# Refining a minibinder against NrdR

NrdR is a bacterial transcriptional repressor of ribonucleotide reductase genes, and this one comes from Spirochaetota. The site spans several helices and nearby loops, with hydrophobic side chains flanked by charged ones.

Target sequence: MRCPRCSGLDDKVIESRSLAAGESIRRRRQCLHCGYRFTSYERIEEKQLMVIKSNGRREPFDRSKVQRGIQRAVEKRPIGQSTVDLVISEIEDEAAMKGLPDHEIPAREIGEMILSQLYRIDRVAYIRFASVYRNFSTVEEFVNEIETISEGKQGRNESQREKEPEDRQYELYEDMSSIAAEGLEPPTERI

The starting binder has 92 residues and three helices: MSKKEKIKKLFKKYAKLYLLYNQARNAWNEYKRTGSKEALRRYKETDKEADDLGDELGILEKAYTSEEQDEVLEALLALAAGKSPKKALKKR

The predicted pose of the binder on its target:
Amino acid sequence: MRCPRCSGLDDKVIESRSLAAGESIRRRRQCLHCGYRFTSYERIEEKQLMVIKSNGRREPFDRSKVQRGIQRAVEKRPIGQSTVDLVISEIEDEAAMKGLPDHEIPAREIGEMILSQLYRIDRVAYIRFASVYRNFSTVEEFVNEIETISEGKQGRNESQREKEPEDRQYELYEDMSSIAAEGLEPPTERI
Amino acid sequence: MSKKEKIKKLFKKYAKLYLLYNQARNAWNEYKRTGSKEALRRYKETDKEADDLGDELGILEKAYTSEEQDEVLEALLALAAGKSPKKALKKR
């Protein structure tokens, strides 16, 4: 680091402290040429994380969109706000890491992260959020598919063709604002 | 009750919950698109039925181990996503 006193480039780190939960590191440095002590800060350069939508377009990652979707999923559930805030922060961190090196992540992967977190904290909220995946008409449709697979009757492994039901998984993230708005009061209701 | 029947009972309850929330979303989306007061009523009724079942499930699932609950939910979600539920039932 260039010394602010003598412009020398040789220094030693004499102390380091993590700040803001490791988002920044404050380092105390001493110039090897003139002995001047100075402070430097370092942080990982942040590039805007982009979300790749099902149509191939990119949009900036929106923390508020994720937050509103999770809030709707846990509505009326015994889940504290501190838990919700932690879940959102963990999703942001995981999305940023999975977006490396290009700072891009498919929308379906964000949806899967949300599901994974909800699964951990409240199983009812998990099902509520996942209900966008596939339309079923009856409970018997679910039961029949499970029984058919469990009995080994189907020879073809269709899970490979449906390994990523791309449109449905994208709906989790792409429809987040609509999911969050479910149950708003109707406009103009006379009393 | 056999383990298979016990798991199927829980699966049917979670599948019903999934269906109710899916139906509520569809009714809400219809209301947003059309302004139909009937669609709004269906949303409210179905959403309340789902919430009541969710409360019931919070009690019922205590009769199951975490592993049994995980098995059911992984199978349900795999099926809903178009994946093989056998992978989910095999613990990953």

All structures here are modeled rather than measured, so read every effect on binding as a prediction. Each variant is made from the running best, initially the starting design, and compared with it. Mutations always belong to the binder, and their contact partners to the target.

## The aromatic and polar contacts of the binding face

The model suggests that Y31L/L76Y leaves affinity far lower than before. Binder L76 originally rests against target F142, while Y31 only grazes P187. Tyrosine may be too bulky at position 76, but the variant cannot be placed reliably on the target, so no new contacts test that idea.

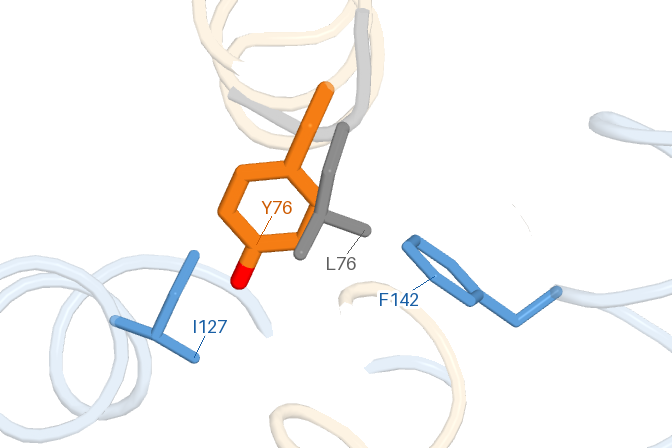
L76Y near target I127 and F142, with the old side chain gray, the new one orange and target residues blue. In every panel, a dashed line is a polar contact in that particular model; the discussion ignores those that don't recur across predictions.

If I had to sum up the prediction for Y21F/N22M/R25L in a word, it would be worse. Binder N22 and R25 trade hydrogen bonds to target S131 and N135, and a salt bridge to E182, for nonpolar contacts. F21 still lies against target R128 as the binder shifts. The new packing probably fails to repay the lost polar bonds.

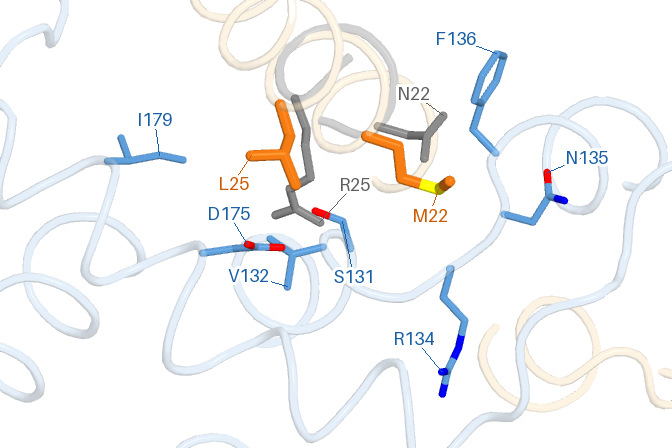
N22M and R25L near target S131, V132, N135, F136 and I179.

Following Y43E/L79K, predicted affinity decreases. Binder position 43 loses its hydrogen bonds to target R72 and the G183 backbone. In a shifted pose, lysine 79 meets target I149 instead of F142, E145 and I146, perhaps because a charge suits that largely hydrophobic patch poorly.

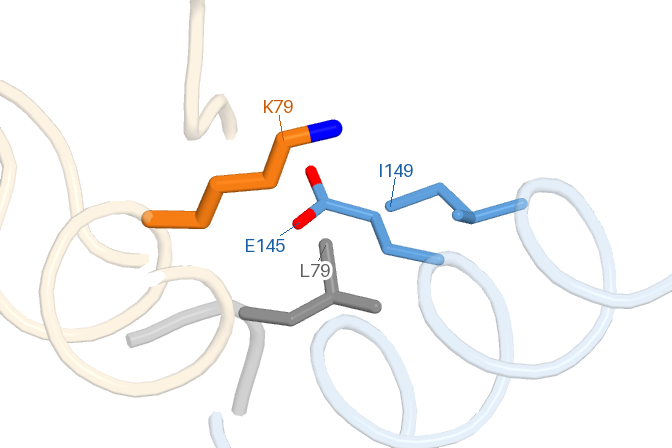
L79K near target E145 and I149.

## The basic patch and the surface around target V139

In this model, D47E/L77M appears to leave the binder better at binding, and it becomes the running best. Binder E47 keeps salt bridges to target R72 and R128 but gives up K76, while M77 keeps Y126 and exchanges Y133 for A130. Longer, flexible side chains may reach these partners more comfortably, though neither mutation is tested alone.

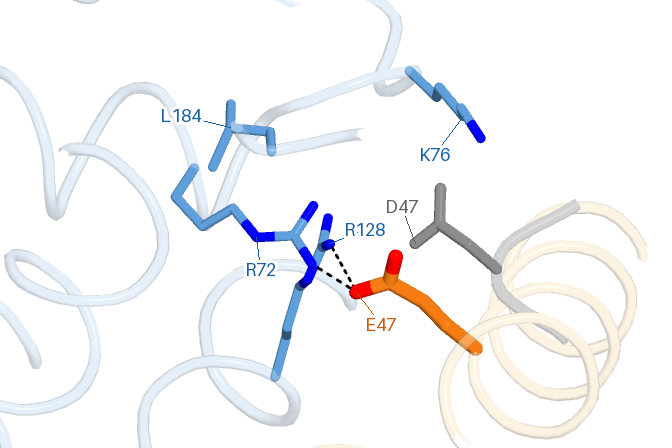
D47E among target R72, K76, R128 and L184.

The thing to know about L19F/D51G/D70G/L89K is that it leaves the predicted interaction about the same, so it is not kept. The binder shifts, F19 has no stable partner, and the glycines surrender salt bridges to target K76 and R123. Binder L73 gains target Y126, but the contacts do not really explain why the losses cost so little.

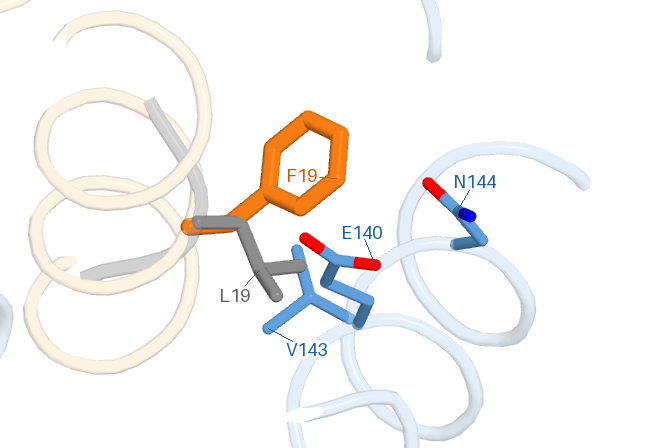
L19F near target E140, V143 and N144.

The model suggests that L19I/K32N/L57Q/A81D lowers affinity sharply. Binder L19 had rested on target F136 and V139, whereas the other mutated residues made only glancing contact. No dependable bound arrangement emerges, leaving the cause open.

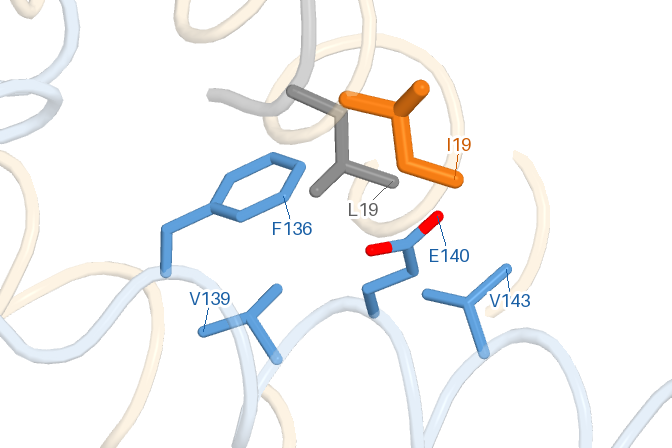
L19I overlaid on the earlier pose, near target F136, V139, E140 and V143.

In a word, the prediction for R25G/D55W/L89I is better, and all three mutations carry forward. Binder position 25 stops packing against target V132 and I179, W55 merely brushes R77 where aspartate formed a salt bridge, and I89 stays peripheral. These contacts do not account for the gain.

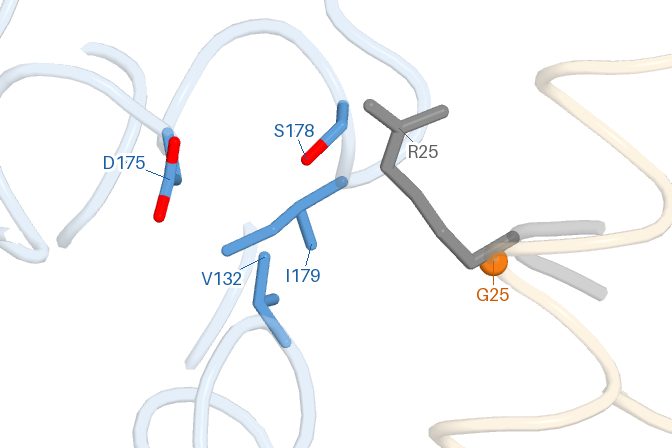
R25G near target V132, D175, S178 and I179.

After K12F/L19V/N29H/E61Q, computed affinity increases, giving a new running best. Binder F12 covers target V143, I146 and E147, where lysine reached only I146, and V19 settles against V139, E140 and V143. The pose shifts and binder Q23 gains a hydrogen bond to target E140, while H29 and Q61 make little or no contact. Broader hydrophobic cover of this target helix is a plausible reason.

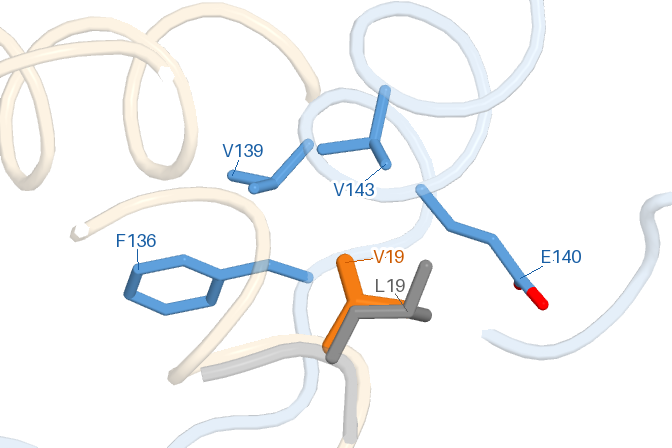
L19V near target F136, V139, E140 and V143.

## The center of the site, around target I127

In this model, L17M/Y18D/W28L appears to make binding far worse. Binder M17 retains target V124 and I127, but D18 loses A130 and F136, and L28 loses L184. Although the aspartate finds backbone hydrogen bonds in a shifted pose, burying its charge is probably costly.

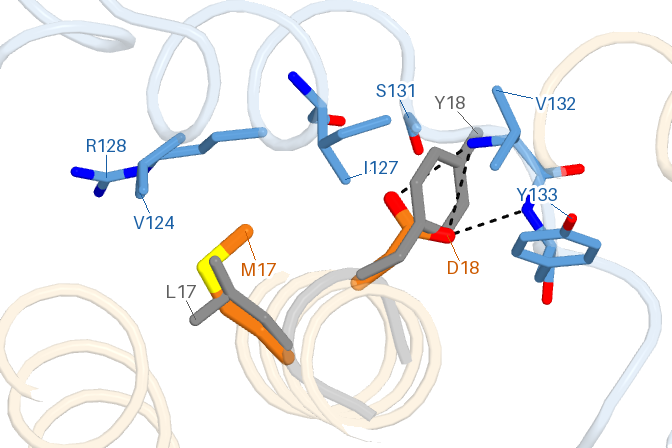
Y18D and L17M near target V124, I127, S131, V132 and Y133.

The point about L17S/Y21N/K44R is that it is predicted to weaken the interaction. Binder S17 scarcely reaches target V124 and I127, which leucine covered. A new hydrogen bond from N21 to target R128, and a light touch from R44 on P186 and P187, apparently cannot replace that hydrophobic contact.

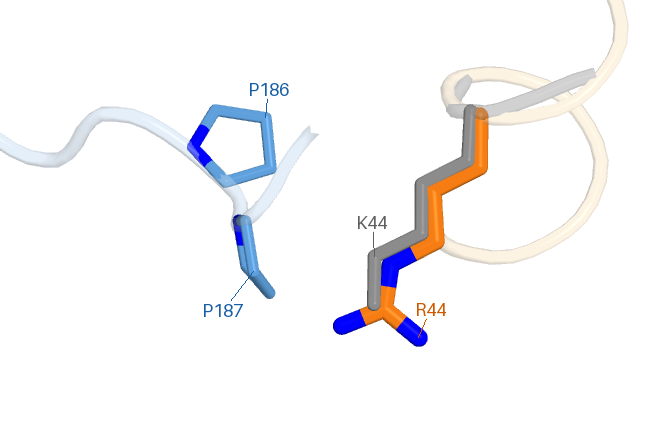
K44R near target P186 and P187.

The model suggests that Y18T/E47Q leaves affinity lower than before. Binder T18 retains target F136 but loses I127, A130 and S131, and uncharged Q47 cannot form salt bridges with R72 and R128. Either loss could be responsible.

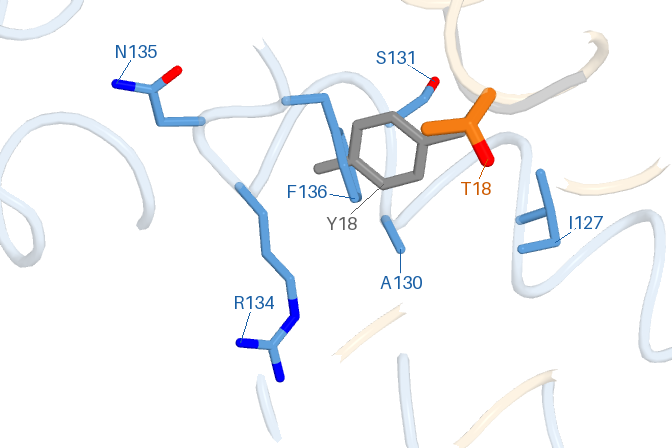
Y18T near target I127, A130, S131 and F136.

Summed up briefly, the prediction for Y14E/K16H is far worse. Binder position 14 loses target R123 and now presents a carboxylate to hydrophobic I127, a likely mismatch. Position 16 trades its salt bridge with target E147 for contact with V139 as the binder moves.

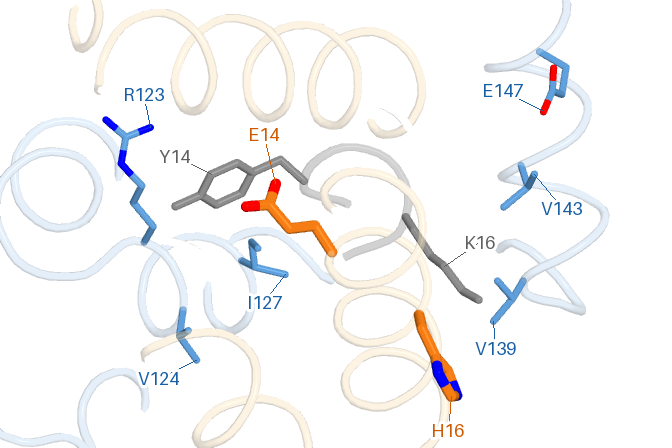
Y14E and K16H near target R123, I127, V139 and E147.

With Y18W/G58N, predicted affinity is roughly maintained, and the running best stands. Binder W18 keeps the tyrosine's partners and adds target Y133, F142 and backbone hydrogen bonds, while N58 bonds to R77. The accompanying shift separates binder F12 from target I146 and breaks the K16 salt bridge, which may cancel those gains.

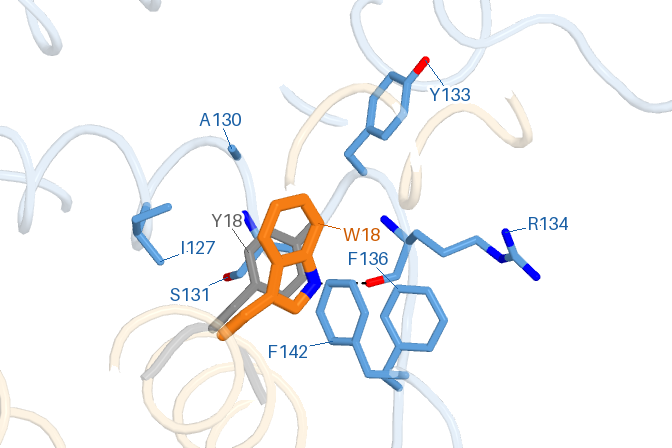
Y18W among target I127, A130, S131, Y133, F136 and F142.

In this model, N22M/W28Y/E47Y/D70N appears to leave the binder much worse at binding. Binder M22 loses the hydrogen bond to the target S131 backbone, and Y47 loses the salt bridges to R72 and R128. Y28 still meets target L184, and N70 hydrogen-bonds to Y119 and R123. Since an earlier variant tolerated glycine at 70, positions 22 and 47 are the likelier causes.

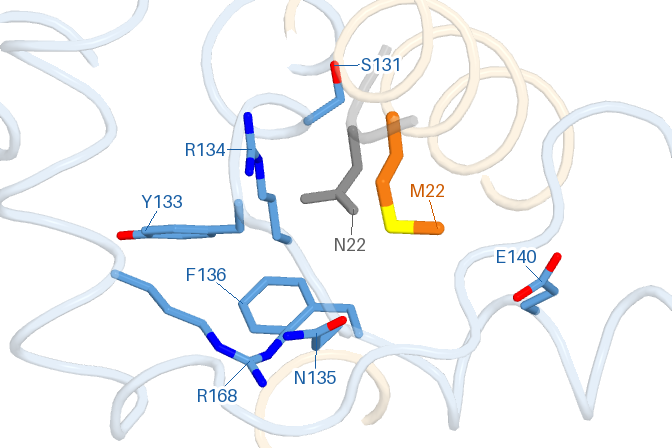
N22M near target S131, R134, N135 and F136.

The thing to know about Y21F/Q69G/L73A/M77K is that it greatly weakens the modeled interaction. Shrinking binder Q69 and L73 removes their packing against target R123, and position 73 also loses I127. F21 keeps target R128 and adds I127, while K77 brings a charge beside Y126. Thinner hydrophobic contact along binder helix 3 may explain the drop.

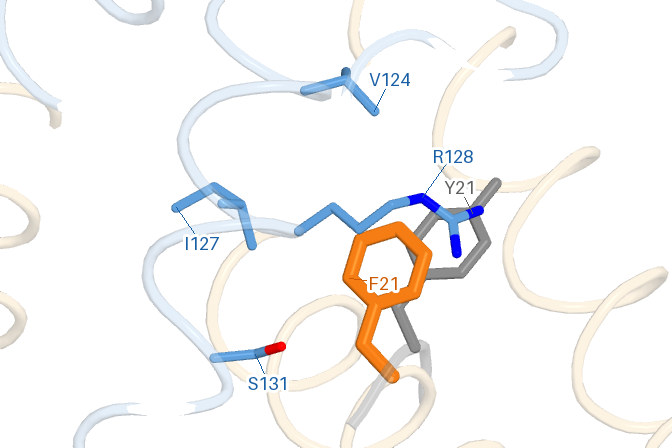
Y21F near target V124, I127, R128 and S131.

The model suggests that Y18L/L57V/L79V leaves affinity about where it was, and the variant is set aside. Binder L18 still covers target I127, S131 and F136, V57 closes on V124, and V79 keeps V139 while losing F142. Swapping one hydrophobic side chain for another seems tolerable here.

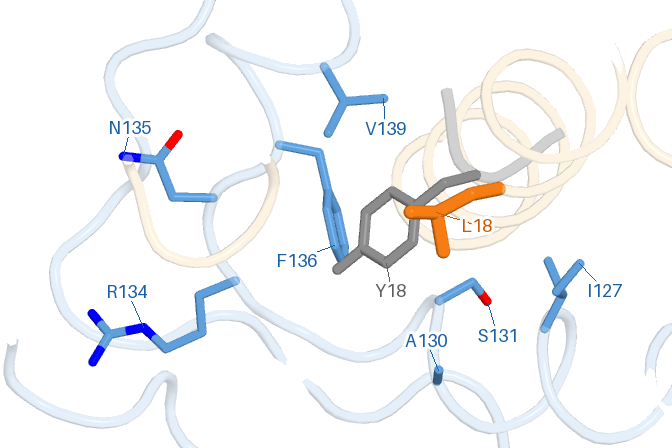
Y18L near target I127, A130, S131 and F136.

## The flanks of the site

Following D51L/Q61V, predicted affinity falls steeply. Binder position 51 loses its salt bridge to target K76, and V61 has no lasting contact. That bridge also vanished in the neutral variant containing D51G, so its loss alone is a poor explanation. Leucine among charged residues may matter more, as may a shift that breaks polar bonds to target E140 and E147.

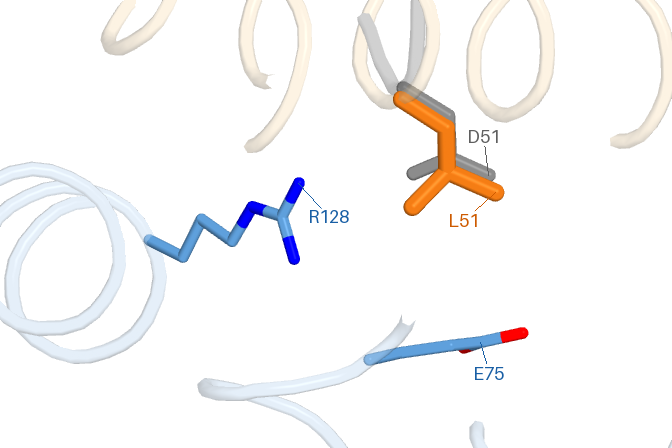
D51L near target E75 and R128.

My one word for the predicted effect of F12K/V19L/M77L is worse. All three positions return to their starting residues. Binder K12 forms a salt bridge with target E147 but abandons V143 and I146, L19 moves toward F136 and F142, and L77 keeps Y126. This fits the inference that covering target V143 helps, without isolating any mutation.

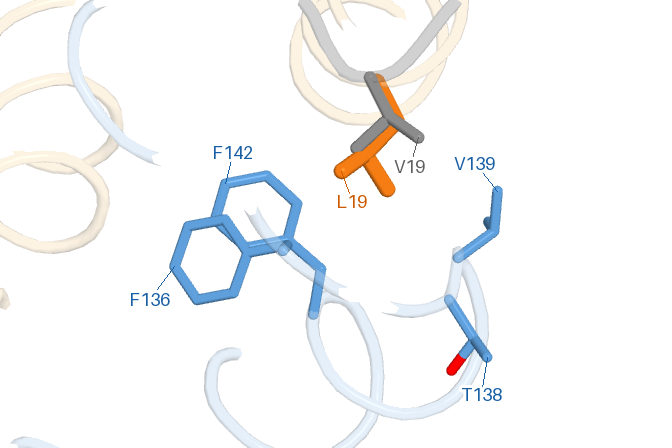
V19L near target F136, T138, V139 and F142.

## The interface as a whole

The overall best design carries K12F/L19V/R25G/N29H/D47E/D55W/E61Q/L77M/L89I. It is predicted to bind far better than the start, with a confidently modeled interface.

Final sequence: MSKKEKIKKLFFKYAKLYVLYNQAGNAWHEYKRTGSKEALRRYKETEKEADDLGWELGILQKAYTSEEQDEVLEALMALAAGKSPKKAIKKR

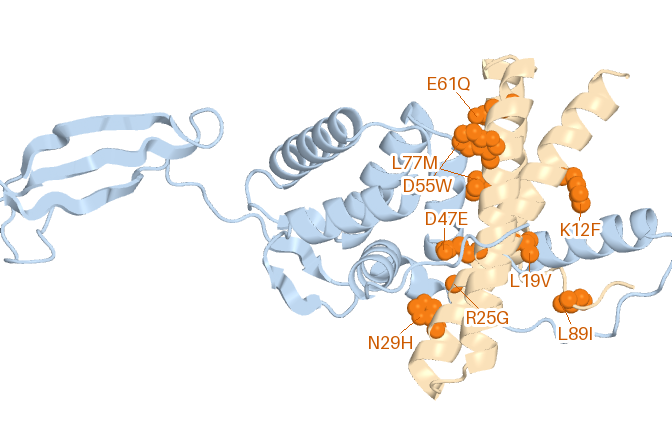
The final complex, with the target pale blue, the binder pale orange and side chains that differ from the start as orange spheres.

Because mutations come in groups, preferences at single positions remain inferences. The predictions favor a hydrophobic center, with binder Y14, L17, Y18 and L73 gathered around target I127 and Y21 against R128. Position 18 appears to accept tyrosine, tryptophan or leucine. Nearby, they favor binder F12 and V19 over target V143, M77 against Y126, and aliphatic residues at 76 and 79 beside V139.

Around that center, the favored contacts are binder E47 between target R72 and R128, Y43 bonded to R72, N22 bonded to the S131 backbone, and W28 resting on L184. The salt bridges from binder positions 55 and 70 look more dispensable.

The predictions disfavor small polar or charged residues at binder positions 14, 17 and 18, lysine at 77 or 79, trimming L73, methionine at 22, leucine at 51, and removing the negative charge at 47.